Engineer: The target is the thiosulfate oxidation carrier protein SoxY.

Target sequence: MAGRGGDRDVTRRSMLGAFGAAGVAAVAGGALGLGGVRAAAAQTLGQNEPLDAALKRVFGGRPMKDGSGMVKLDVPLIAENGSVVPVSVEVSTPMTPQSYVKHIYIVADKNRIPIVTRVALTPDSGQAYMGANIRLGETTDVRAVVEQSDGTLLAVKREVKVTVGGCGG

Starting minibinder: SMEGEANDPEIKIKLDPENDPASVYLLEDGKLKKIAVIEFEPLIKDYYDEDNEYAIEVVFRFINKKTGKVYDVKIRRSN

Modelled complex:
């Protein structure tokens, strides 16, 4: 009973022609959080978003609790190549309809745009886990911010020392 | 542009470059179950350079606790 609008080539060997040039088109709102499909959230060319502003934009004033007993953030101590830094996040909690990890965010404190990515999970995800290869321009703290289904935020951070920055440092 | 690939045909990836990020589904028992939505911050400056690619890549690993099976999904967003 496959839906009609879900026809994609990305699961096959011939994915090379599957992506469209429209991916550069305004992804405003969809990448930045909760507002749906609004196109008005354009970012200014060359704008740095200060860490505190980014955290306030995404999390508001919600307190972040220490996640070190539940959230495992795995990053290298030293990143030899800042343009490809492996990160993984695992959250030790059951995933049930009543209580689950809703979001995992990766934050690179000193990046131009600190909020790098968000993975939204469902109880059917089975385990709260994600990995990413991210770009760090310089030595920085990297954070996992985990939002539980009840809105609780858990945070863990680790410093990653970068010897060759992702932008030629 | 945006691309997605997975290491198992049971994973289905829906890309919507206009409005939504990558939606990831598991085909299990004849039904599609949404297991993740992967969103990226916009690429600042819209880096376009045929000689110097700029991209963000998420390698998402889904581990089905009911079966123990591990799936790897890669979503790449580039200028």

Analyst: All structures and effects on binding here are computed estimates, untested by experiment.

Engineer: The first step is V37I, in binder strand 4. Is it predicted to bind less well than the starting design?

Analyst: No, comparable binding is predicted, so the start remains the incumbent, our best design so far. Valine and isoleucine both form a backbone hydrogen bond with target Ala120. That bond uses no side-chain atoms, which probably explains why the extra carbon matters little.

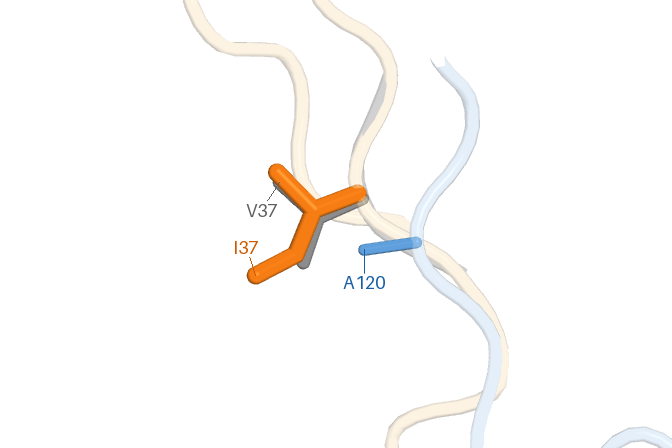
V37I beside target Ala120, with the old side chain gray, the new one orange and target residues blue. Only one of the repeated predictions is pictured each time, with dashes for its possible hydrogen bonds; the description keeps to bonds found in a majority of the models.

Engineer: Would E41N, in the loop after strand 4, make a stronger or a weaker candidate?

Analyst: Neither; the prediction is equivalent, and Glu41 stays. Asparagine, like glutamate, rests against target Ile113 and Val116 and pairs with the Val116 backbone. These contacts apparently need neither the negative charge nor the longer side chain.

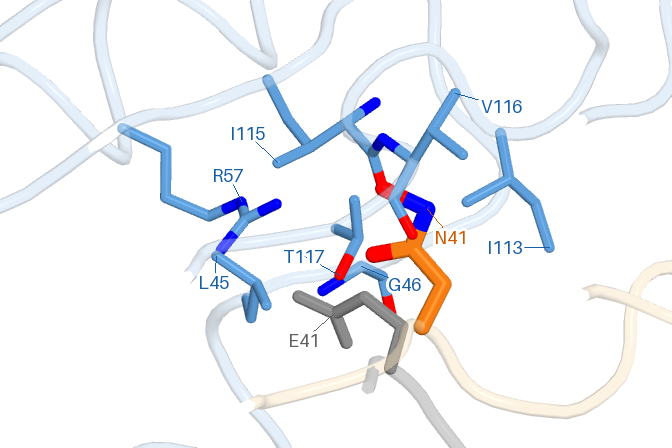
E41N with target Ile113, Ile115 and Val116.

Engineer: Tag the prediction for A36F, in strand 4: better, worse or tie.

Analyst: Tie, so Ala36 stays. Alanine only grazes target Val119, Ala120 and Leu121, whereas phenylalanine settles against Val119. However, the pose shifts and binder Ile44 loses its contact with target Ile113, possibly cancelling the gain.

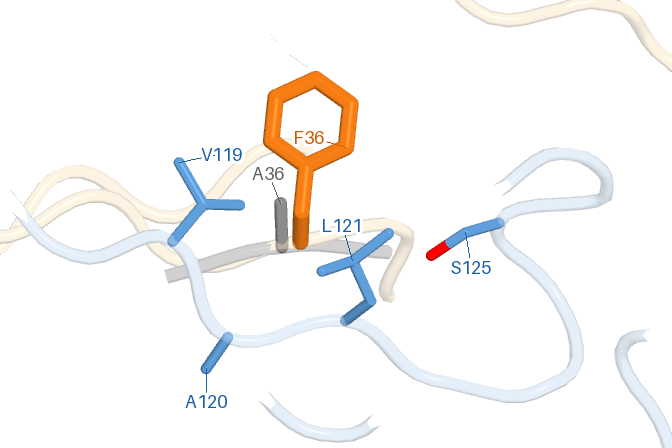
A36F with target Val119, Ala120 and Leu121.

Engineer: Would one expect K14E, in strand 2, to bind less well than the incumbent?

Analyst: No, similar binding is expected, and Lys14 stays. Neither residue holds a lasting contact with the target, so the charge reversal seems to lie outside the interface. Elsewhere, binder Phe62 gains packing against target Asp124, while binder Ile35 and Phe60 lose theirs against target Ser125 and Met130, respectively.

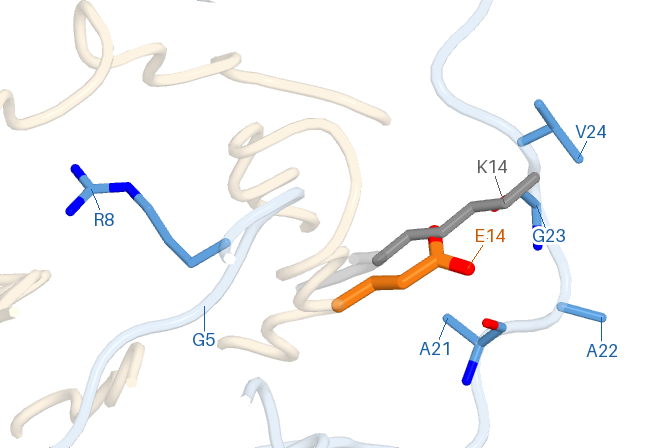
K14E with target Gly5, Arg8 and Ala21.

Engineer: The next step combines F40Y in strand 4, I44S in the following loop and F62I in strand 5. Stronger or weaker?

Analyst: Neither, as modelled, and the incumbent stands. Binder Tyr40 only skims the target, as phenylalanine does. Ser44 gives up most of the contact with target Ile113, while Ile62 preserves the packing against target Ser125. Binder Ile35 and Ile63 gain backbone hydrogen bonds, but other contacts go, and no net advantage emerges.

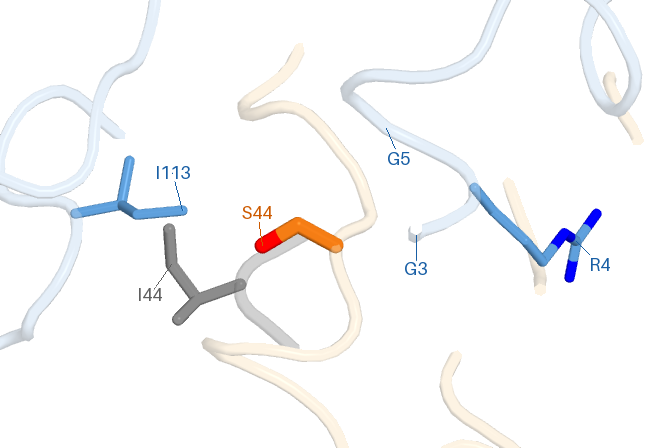
I44S with target Gly5 and Ile113, the old binder laid onto the new pose.

Engineer: How would you tag V59F, in strand 5: better, worse or tie?

Analyst: Better, by prediction, and it becomes the incumbent. Phe59 keeps valine's backbone pairing with target Gly131 and adds packing against Gly131 and Ala132. Glycine has no side chain, so it plausibly leaves a flat patch that a ring covers better than valine can. Binder Ile35 and Arg61 also gain backbone hydrogen bonds, to target Thr122 and Gln127.

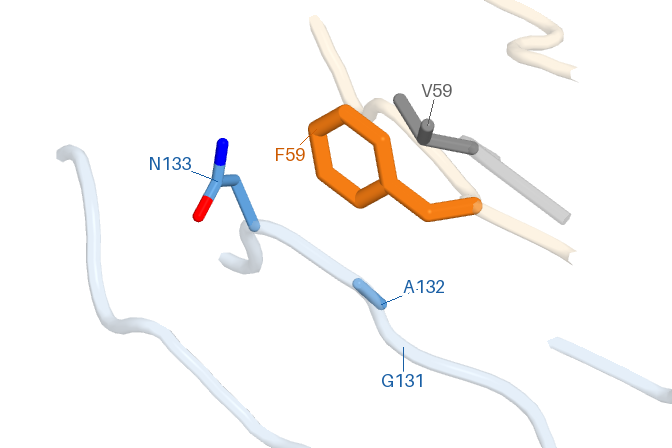
V59F with target Gly131, Ala132 and Asn133.

Engineer: Take E3I in strand 1, L15K in strand 2 and P42Q in a loop. Is this variant expected to bind less well than the incumbent?

Analyst: Yes, weaker binding is predicted, and all three are dropped. None of these positions grips the target before or after. In the shifted pose, binder Ile38 loses its packing against target Val119, and binder Glu41 against target Ile113 and Val116, although binder Glu53 and Ile56 gain contacts. The effect may be indirect, through the binder's shape, and no single replacement can be blamed.

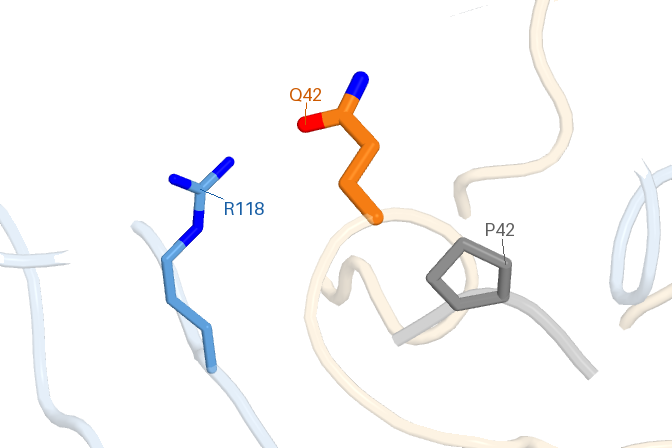
P42Q with target Arg118, the old binder laid onto the new pose.

Engineer: Would F60L, in strand 5, be a stronger or a weaker candidate?

Analyst: Stronger, the predictions suggest, so Leu60 joins Phe59 in the incumbent. Going into this step, binder Phe60 only brushes target Tyr129. Leucine instead nestles against target Val119 and Met130, and its flexible, branched side chain may fit these hydrophobic neighbours better than a rigid ring. Binder Tyr47 also picks up target Arg112, while binder Glu41 loses some contacts.

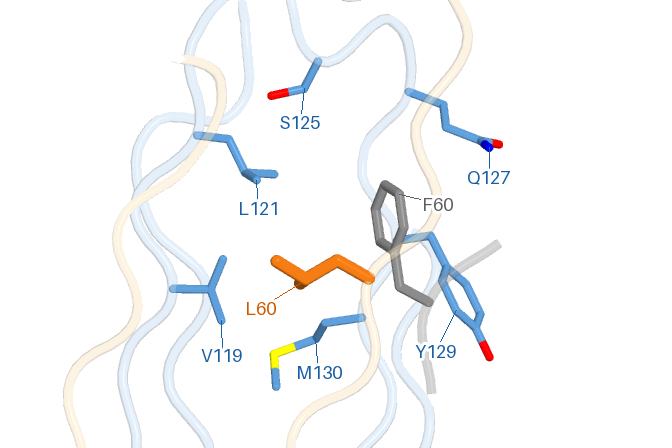
F60L with target Val119, Tyr129 and Met130.

Engineer: Better, worse or tie for E5D, in strand 1?

Analyst: A predicted tie, so Glu5 stays. Glutamate lies against target Leu16 and Phe19, while the shorter aspartate finds no regular partner. Either that contact contributes little, or new packing between binder Glu39 and target Leu45 makes up for it.

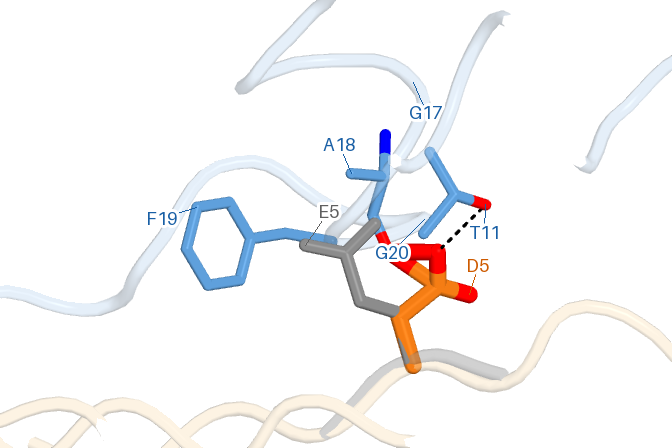
E5D with target Ala18 and Phe19, the old binder laid onto the new pose.

Engineer: Now P21K in strand 3, with the loop replacements I44D and N52E. Would one expect this variant to bind less well?

Analyst: No, one would expect better binding, and all three enter the incumbent. Binder position 21 engages the target with neither residue. Asp44 gives up isoleucine's contact with target Ile113, while Glu52 reaches target Cys167, where asparagine has no stable partner. Binder Glu39 and Arg61 also gain packing against target Leu45 and Gln127. Glutamate's longer reach may help, but the credit belongs to the set.

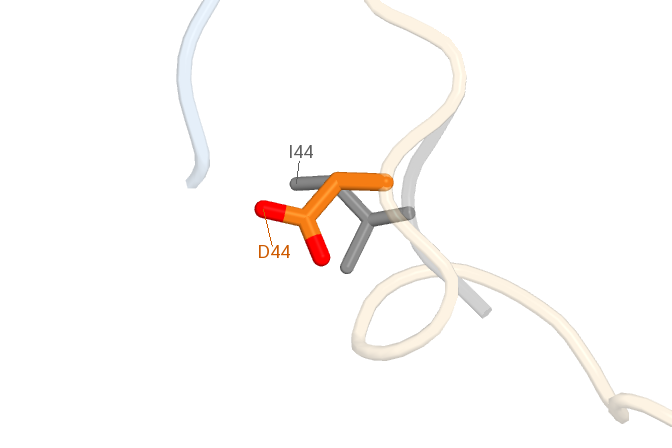
I44D, the old binder laid onto the new pose, with no target residue close enough to draw.

Engineer: Is the loop replacement P17L a stronger or a weaker prospect?

Analyst: Neither; it is modelled as equivalent, and Pro17 stays. Leucine would allow the backbone more freedom and add hydrophobic surface, but neither residue makes a persistent target contact.

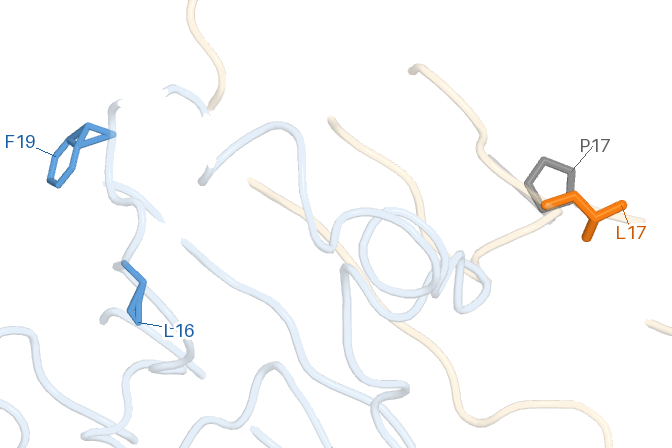
P17L with target Leu16 and Phe19.

Engineer: Tag the loop replacements K45Y and E50Y together with R61S in strand 5: better, worse or tie.

Analyst: Tie, as computed, and none is kept. Binder Lys45 and Glu50 just graze target Gly5 and Asp7, and neither tyrosine finds a partner. Binder Arg61 lies against target Gln127 and Tyr129, whereas serine hydrogen-bonds to Gln127. Those polar contacts may compensate for the lost packing.

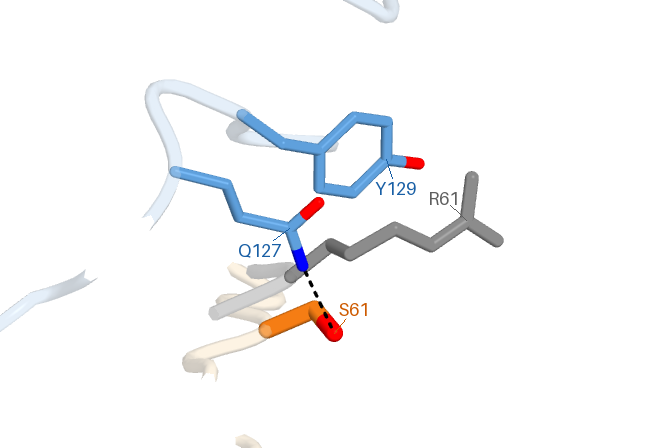
R61S with target Gln127 and Tyr129.

Engineer: Is I38Y in strand 4, together with the loop replacements L43D and D49I, predicted to bind less well than the incumbent?

Analyst: Yes, weaker binding is predicted, so the incumbent holds. Binder Ile38 touches the target only lightly, while tyrosine hydrogen-bonds to target Thr117 and presses against Thr117, Val119 and Met130. Yet binder Val58 loses target Met130, and binder Leu60 loses target Val119. The bulky ring may displace strand 5 from that patch. Binder positions 43 and 49 stay off the interface, but could contribute indirectly.

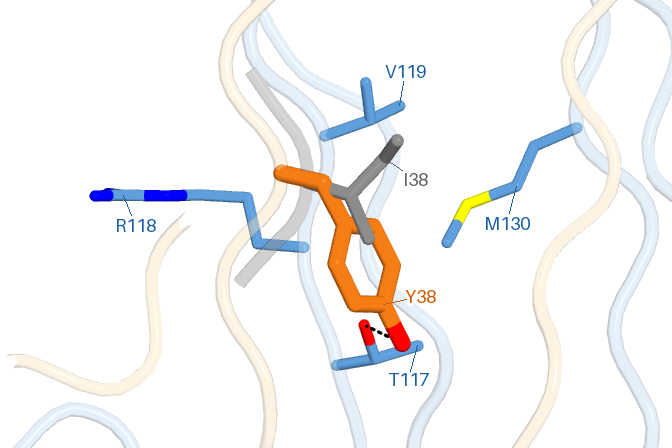
I38Y with target Thr117, Val119 and Met130.

Engineer: Consider I56N and F62H in strand 5, with K65F in the loop beyond. Stronger or weaker?

Analyst: Weaker, by prediction, and none carries forward. Binder position 56 makes only glancing contact either way. His62 trades packing against target Ser125 for a hydrogen bond to its backbone. Phe65 cannot supply lysine's hydrogen bond to the target Met95 backbone and scarcely reaches target Gly126. Binder Leu60 and Arg61 lose some packing too, and binder Ile63 loses its backbone pairing with target Ser125. This end of the strand seems to loosen, though the cause isn't isolated.

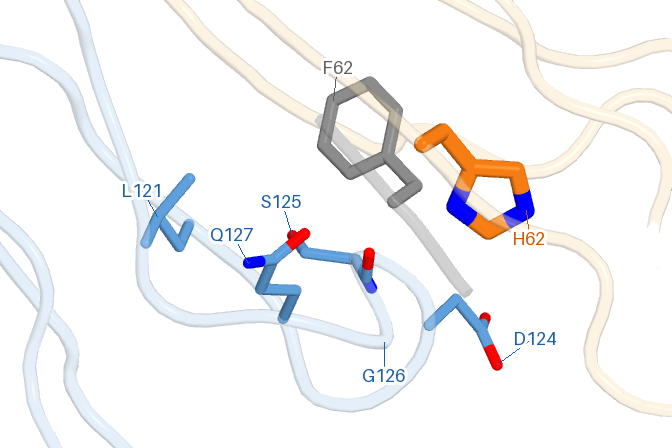
F62H with target Asp124, Ser125 and Gly126.

Engineer: Which tag fits F59H, in strand 5: better, worse or tie?

Analyst: A tie is predicted, and Phe59 stays. Histidine retains both the backbone pairing and the packing with target Gly131, losing the packing against target Ala132. Since valine fares worse than phenylalanine here, a flat ring over Gly131 looks like the useful feature, even when it is polar.

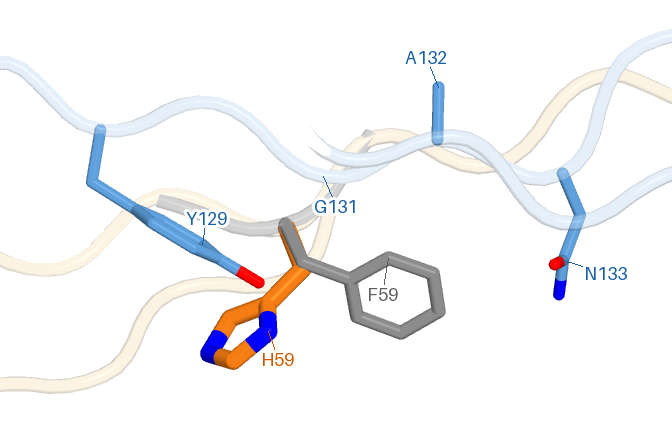
F59H with target Gly131 and Ala132.

Engineer: Would one expect the loop replacement N19H to weaken binding?

Analyst: No, comparable binding is expected, and Asn19 stays. Neither polar side chain meets the target consistently, so the ring presumably has nothing to add here.

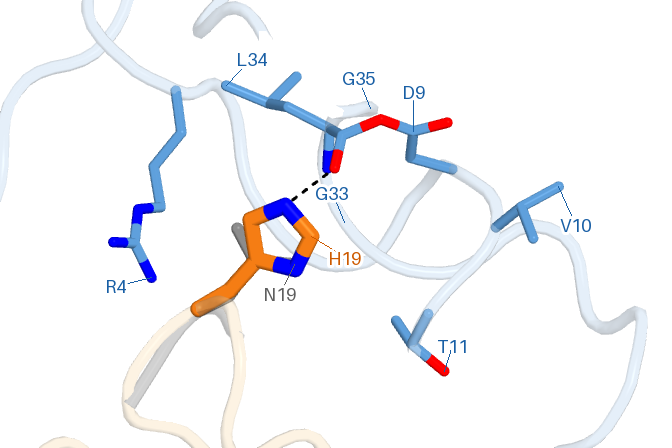
N19H with target Asp9, Val10 and Leu34, the old binder laid onto the new pose.

Engineer: Would L60H, in strand 5, make a stronger or a weaker candidate?

Analyst: Far weaker, according to the prediction, so Leu60 stays. Histidine hydrogen-bonds to the backbone of target Tyr129 but abandons leucine's packing against target Val119 and Met130. Binder Val58 and Arg61 lose packing too, and binder Ile63 loses its backbone bond with target Ser125. Both rings tried here trail leucine, suggesting that shape matters, and burying a polar group among hydrophobic residues probably costs more still.

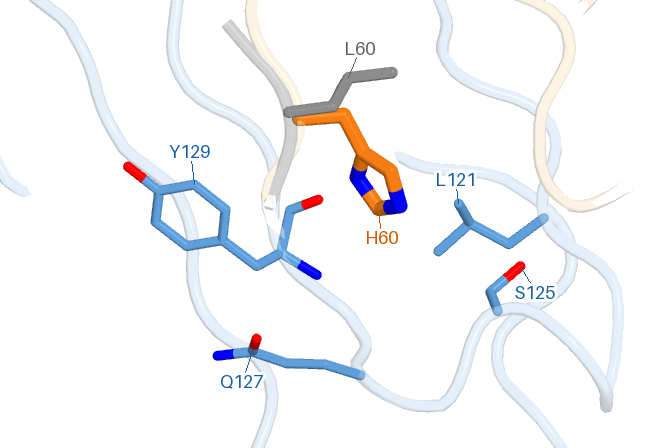
L60H with target Leu121, Ser125, Gln127 and Tyr129.

Engineer: Which design comes out best overall?

Analyst: The one carrying P21K, I44D, N52E, V59F and F60L. It is predicted to bind far better than the start, and its interface is modelled with confidence.

Its sequence: SMEGEANDPEIKIKLDPENDKASVYLLEDGKLKKIAVIEFEPLDKDYYDEDEEYAIEVFLRFINKKTGKVYDVKIRRSN

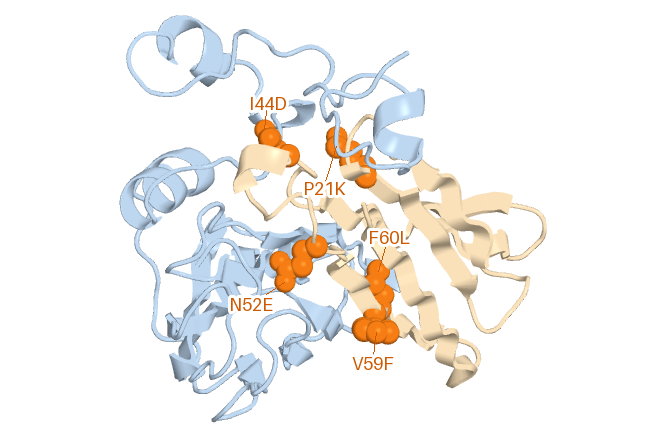
The whole final complex, with the target pale blue, the binder pale orange and side chains that differ from the start as orange spheres.

Engineer: What does this target want from a binder?

Analyst: The predictions favor two binder strands that pair with the target's backbone. Along strand 4 and just beyond, Val37, Glu39 and Glu41 pair with target Ala120, Arg118 and Val116, and the acidic Glu39 adds a salt bridge to Arg118. Along strand 5, Glu57, Phe59 and Ile63 pair with target Asn133, Gly131 and Ser125.

The clearest side-chain preferences are a flat ring at binder position 59, over target Gly131, and an aliphatic leucine at 60, against target Val119 and Met130. With less certainty, because the replacements come in groups, the predictions favor Lys21, Asp44 and Glu52 together, a hydrophobic residue at 62, and a lysine at 65 that reaches the backbone of target Met95.

They argue against histidine at binder position 60 and, more tentatively, a bulky ring at 38. In both cases, a new hydrogen bond appears to be a poor trade for strand 5's packing against the target's hydrophobic patch.